Interviewer: What is the target?

Designer: It is a Bet v I/major latex protein domain-containing protein from the Araceae, or possibly one domain of it. The site combines loops bearing acidic and hydrophobic side chains with a neighbouring, largely acidic helix.

Interviewer: The target sequence is: MPIFTEEFTSKVAPSKLFQAGAVDSHNLIPKLMPEAVSSATLLVGDGGVGTVKLFKFTDVVPYDSLKERVELLDKENLEYTHSWIEGGLLGAKLQSATYNIKIHPGADGGSVIKITVDYQPKPGAELTEADINADKEESYGVFQAVEAYLLANPGVYAA

The starting design, a 93-residue minibinder, is: SEEAREQRLKKSAMYGVLRALKRIFKDNLDLMQLFYAAVLRLFGKPITALEALRRLEAFVESVGRRDLSEEDKRKIREFLRAIREQIRKVRAA

How should we read the results?

Designer: Every structure and change in binding here is a computational prediction, not an observation. Each design is built from and compared with the baseline, the best design so far.

Interviewer: Binder Leu18 rests against target Val60. Does L18W make the association less stable?

Designer: Yes, it is predicted to be far less stable. No reliable bound arrangement emerges. Tryptophan may be too bulky for the space leucine fills.

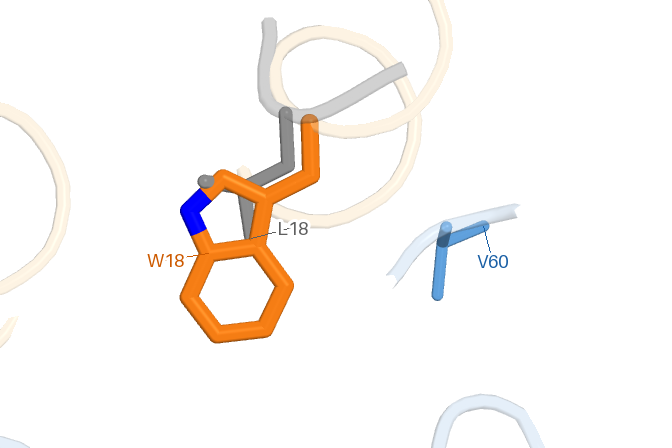
L18W beside target Val60, with the old side chain gray, the new one orange and the target's residues blue. Each close-up shows one of several predicted models, with close polar atoms joined by dashes; the text counts only contacts that most of the models share.

Interviewer: Binder Leu40 lies along target Glu137 and Glu138. Would L40Q raise or lower binding?

Designer: Lower it sharply, the model predicts, leaving the binder's placement uncertain. Leucine probably covers the glutamates' carbon stems better than a polar amide can.

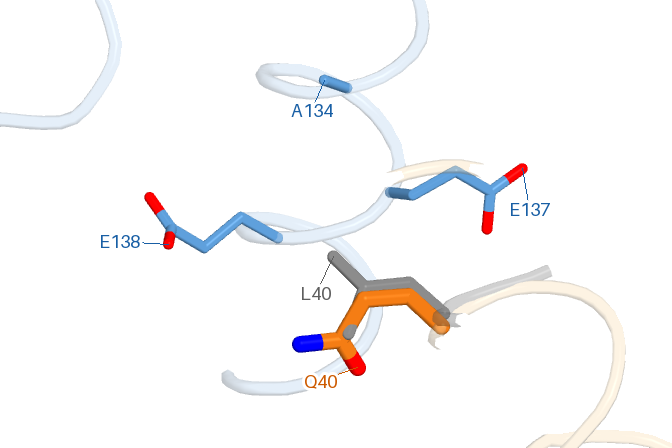
L40Q with target Ala134, Glu137 and Glu138.

Interviewer: Binder Ala37 sits against target Asn133 and Ala134. Is A37N an upgrade?

Designer: No, it's a large predicted downgrade, with no dependable complex. The helices may approach too closely here for a bigger side chain.

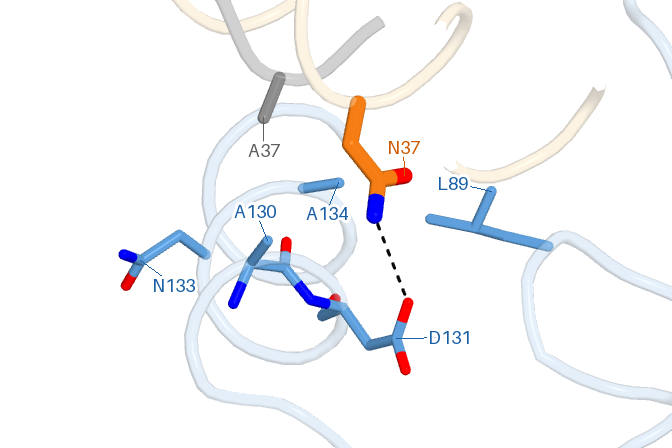
A37N near target Ala130, Asn133 and Ala134.

Interviewer: Binder Tyr36 touches target Pro62, Leu89 and Glu138, and hydrogen-bonds to that glutamate. Does binding survive Y36F intact?

Designer: No, predicted binding weakens, and the pose becomes uncertain. The swap removes only the hydroxyl, which suggests that its hydrogen bond matters.

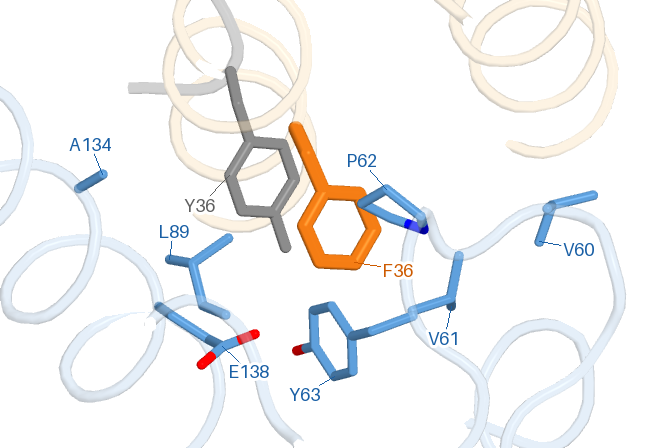
Y36F among target Pro62, Leu89 and Glu138.

Interviewer: Binder Arg19 meets target Val60 and forms a salt bridge with target Asp59. Does R19N destabilize the complex?

Designer: Yes, greatly, in the prediction. No clear pose remains, but a short, neutral asparagine would presumably give up the salt bridge.

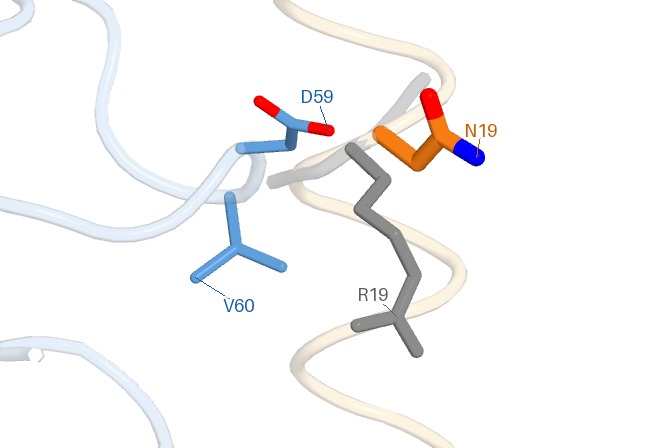
R19N beside target Asp59 and Val60.

Interviewer: Binder Met32 touches target Pro62, as binder Tyr36 does. Which way would M32S/Y36R move binding?

Designer: Far down, by the model's estimate. There is no trustworthy pose to inspect, and this design alone cannot separate the two swaps.

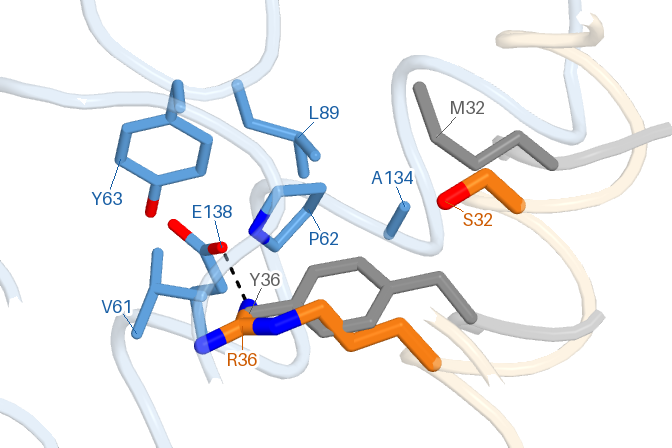
M32S/Y36R with target Pro62, Leu89 and Glu138.

Interviewer: Binder Lys22 contacts target Val61 and Pro62, bonds to the Val61 backbone and pairs with target Asp64. Is K22R an upgrade?

Designer: Yes, a large predicted upgrade, and it becomes the baseline. Arginine keeps the hydrogen bond, salt bridge and Pro62 contact. Elsewhere, binder Leu29 reaches target Lys93 and binder Gln33 reaches target Ala130, though binder Asp30 nears the similarly charged target Asp131. Arginine's broad tip may serve backbone and carboxylate together more easily, but such similar local contacts hardly explain the size of the gain.

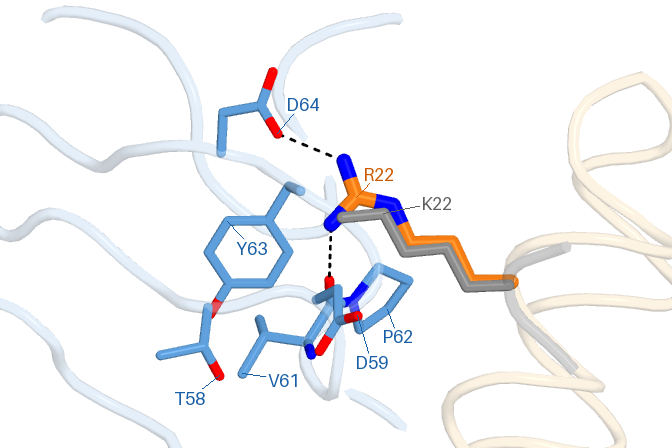
K22R with target Val61, Pro62 and Asp64.

Interviewer: Binder Gln33 bonds to the target's Leu89 backbone and touches its Leu89, Ala130, Asp131 and Ala134. Does binding survive Q33N?

Designer: Yes, and it is predicted to improve, so Q33N joins K22R in the baseline. Asparagine keeps the Ala134 contact and hydrogen-bonds to Asp131 instead. The shorter amide may fit the target helix better despite touching less.

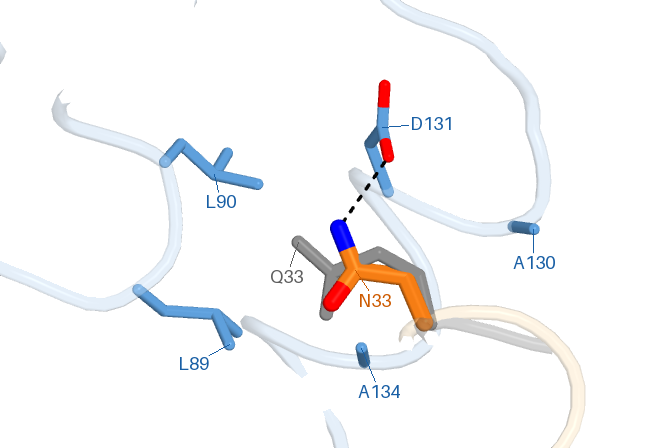
Q33N near target Leu89, Asp131 and Ala134.

Interviewer: Binder Leu21 has no lasting contact with the target. Does L21N make the association less stable?

Designer: Yes, computed stability falls steeply, and the binder finds no convincing position. Target contacts don't explain this; the leucine may support the binder's own fold.

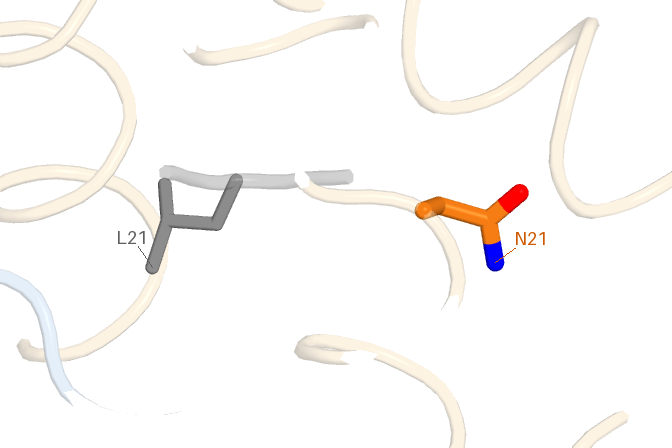
L21N laid onto the earlier design's pose, with no target residue close enough to draw.

Interviewer: R19W replaces the binder arginine that meets target Asp59 and Val60. Would it raise or lower binding?

Designer: It is expected to lower it greatly. Tryptophan touches Asp59 but loses the salt bridge and the Val60 contact, while the binder's Gly44 backbone gains a hydrogen bond to target Gln144. Together with R19N, this points to a need for positive charge.

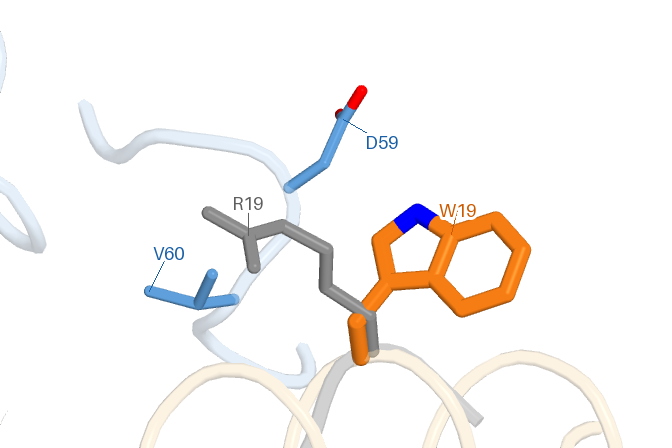
R19W beside target Asp59 and Val60.

Interviewer: A37R changes the binder alanine facing target Asn133 and Ala134. Is that an upgrade?

Designer: No, it's a major downgrade in the model. Arginine keeps both neighbours and adds target Glu137. However, binder Leu34 loses target Ala130, and binder Arg22 loses a bond it makes in the baseline to the target's Thr58 backbone. As with asparagine, extra bulk probably unseats the binder.

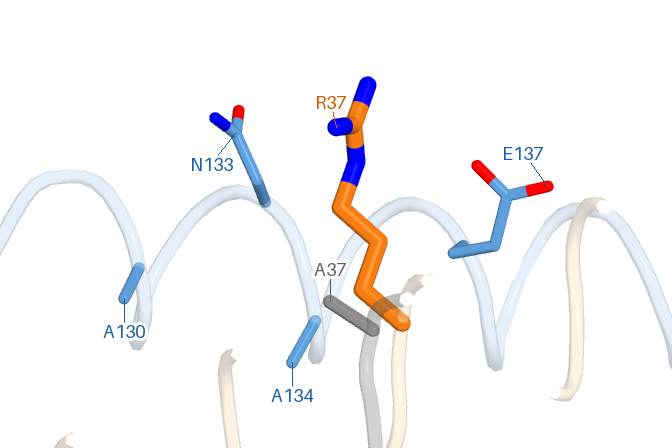
A37R with target Asn133, Ala134 and Glu137.

Interviewer: Y36S replaces the binder ring lying against target Pro62, Leu89 and Glu138. Does binding stay intact?

Designer: No, modelled binding weakens severely, with no settled pose. Serine has a hydroxyl but is probably too short to span those residues.

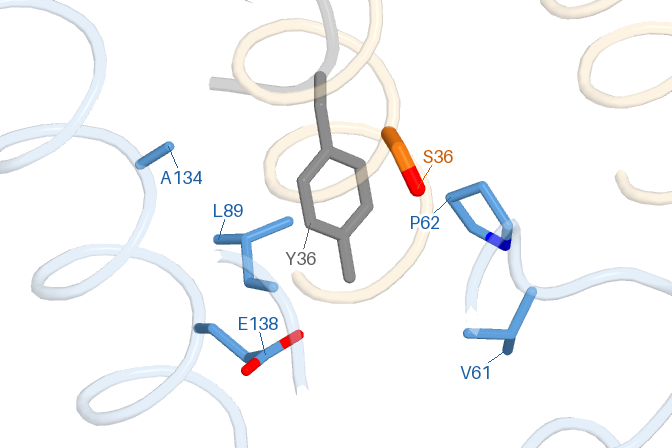
Y36S among target Pro62, Leu89 and Glu138.

Interviewer: Y36K puts a positive charge where that tyrosine bonds to target Glu138. Is the complex less stable?

Designer: Yes, much less, the model predicts, and it cannot place the binder reliably. A flexible lysine is probably a poor substitute for the ring's flat surface.

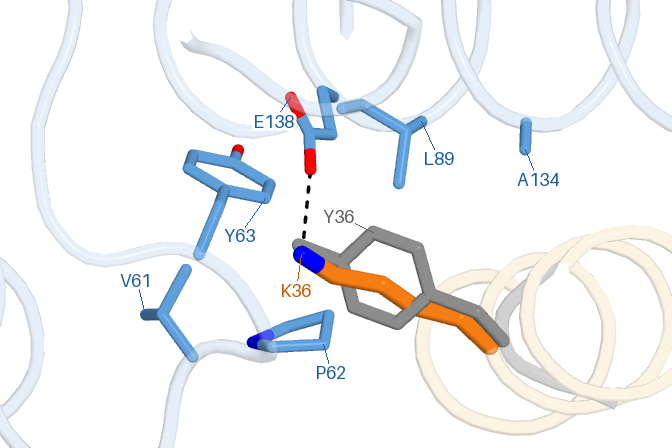
Y36K near target Pro62, Leu89 and Glu138.

Interviewer: Binder Tyr15 leans on target Glu35 and Val60. Would Y15N/Y36D, which also replaces the tyrosine facing target Glu138, raise or lower binding?

Designer: Predicted binding drops a long way, with no credible pose. Both rings disappear, and aspartate may repel Glu138, but neither swap's share can be isolated.

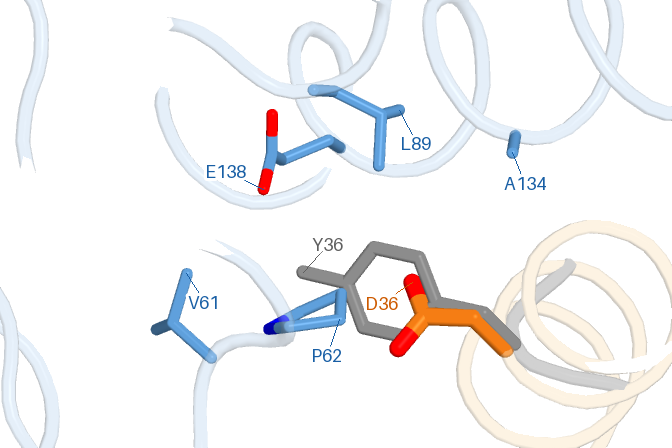
Y36D laid onto the earlier design's pose, with target Pro62, Leu89 and Glu138.

Interviewer: Is Y36R alone an upgrade over the binder tyrosine touching target Pro62, Leu89 and Glu138?

Designer: No, it's a steep predicted downgrade. Arginine touches Pro62, forms a salt bridge with Glu138 and bonds to the target's Val60 backbone, while binder Asn33 settles against target Asp131. The Leu89 contact vanishes, however, suggesting that polar bonds cannot replace the ring's fit.

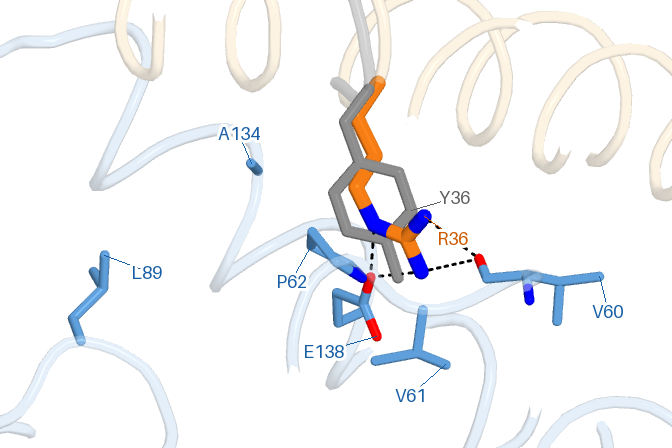
Y36R with target Val60, Pro62, Leu89 and Glu138.

Interviewer: Y36R/E78A replaces that same tyrosine plus binder Glu78, which makes no regular target contact. Does binding survive intact?

Designer: No, computed binding weakens greatly. Arginine makes the same contacts as before, and binder Ala78 stays off the interface. Binder Asn33 gains packing against target Ala130 and Asp131, while binder Arg22 loses its bond to target Thr58. Since Y36R alone also fares badly, it is the likely cause.

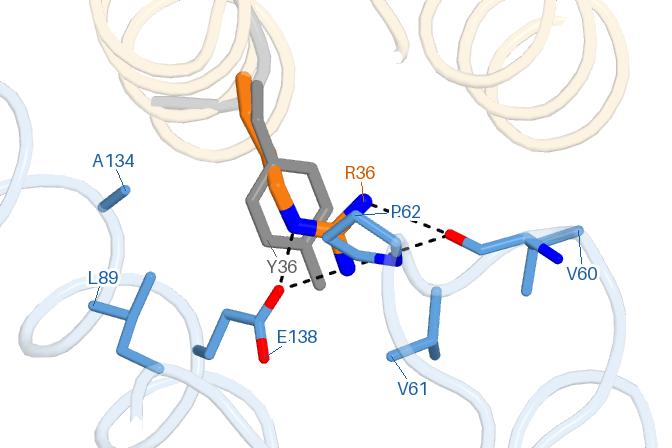
Y36R in Y36R/E78A, with target Val60, Pro62 and Glu138.

Interviewer: Binder Arg22 bonds to the target's Thr58 and Val61 backbone, touches its Asp59 and Pro62, and pairs with its Asp64. Does R22Y loosen the association?

Designer: Yes, drastically, in the prediction. Tyrosine retains only Pro62, although binder Asn33 picks up target Leu89. Losing the hydrogen bonds and salt bridge probably accounts for the drop.

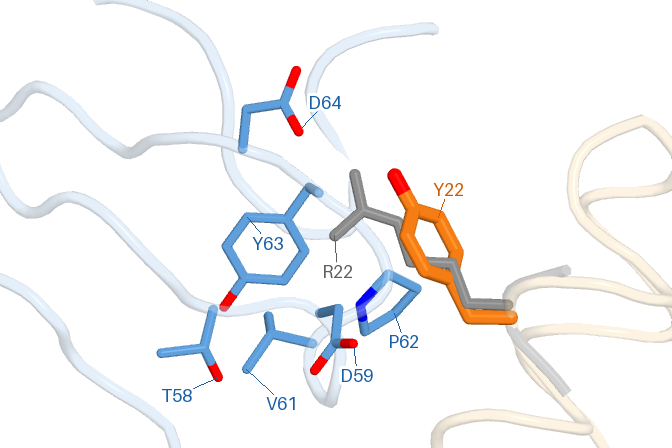
R22Y with target Thr58, Val61, Pro62 and Asp64.

Interviewer: Binder Met32 touches target Pro62, while Lys45, in a binder loop, has no consistent target partner. Would M32R/K45Q raise or lower binding?

Designer: Raise it, the model predicts, so both swaps enter the baseline. Binder Arg32 still touches Pro62 and adds hydrogen bonds to the target backbone at Pro62 and Leu89; binder Gln45 remains unengaged. Bridging two target loops is a plausible reason, but neither swap appears alone, so the credit stays open.

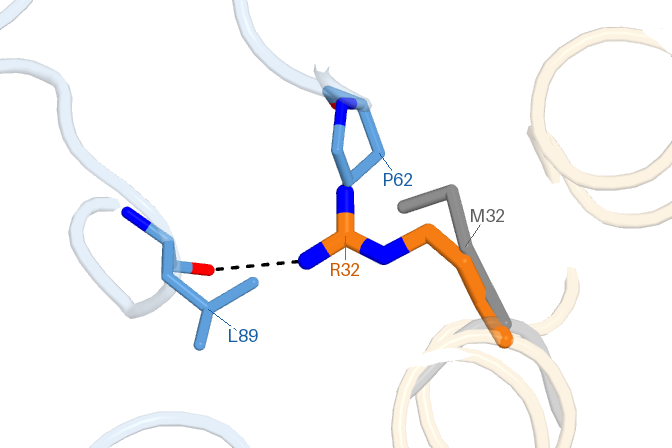
M32R with target Pro62 and Leu89.

Interviewer: Which design is best overall?

Designer: K22R/M32R/Q33N/K45Q, which has a confidently modelled interface and is predicted to bind far better than the start. Its sequence is: SEEAREQRLKKSAMYGVLRALRRIFKDNLDLRNLFYAAVLRLFGQPITALEALRRLEAFVESVGRRDLSEEDKRKIREFLRAIREQIRKVRAA

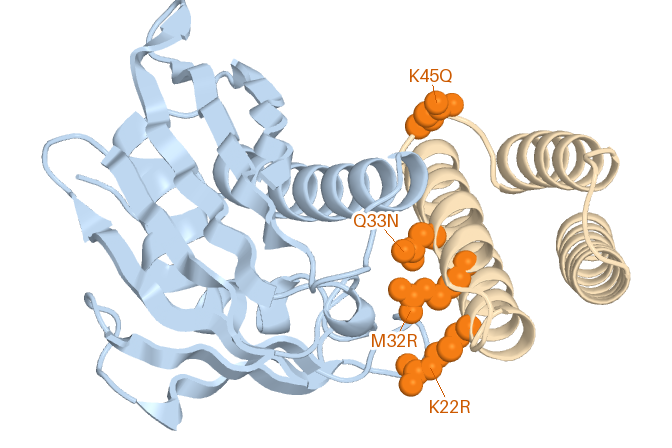
The whole final complex, with the target pale blue, the binder pale orange and side chains that differ from the start as orange spheres.

Interviewer: What does this target want from a binder?

Designer: On the binder's first helix, the predictions favor arginines at 19 and 22, facing target Asp59 and Asp64, with Leu18 against target Val60. Binder Tyr15 also sits there, though its contribution is never isolated.

On the binder's second helix, they favor tyrosine at 36 for both ring and hydroxyl, small alanine at 37, hydrophobic leucine at 40, and asparagine at 33 to bond with target Asp131. Arginine at 32, reaching the target backbone, is favored in company with K45Q.

They argue against extra bulk at binder positions 18 and 37, polar amides at 21 and 40, and losing the charge at 19 or 22. Although the site is acidic, positive charge seems to suit it only where the shape also fits, and not in place of binder Tyr36 or Ala37.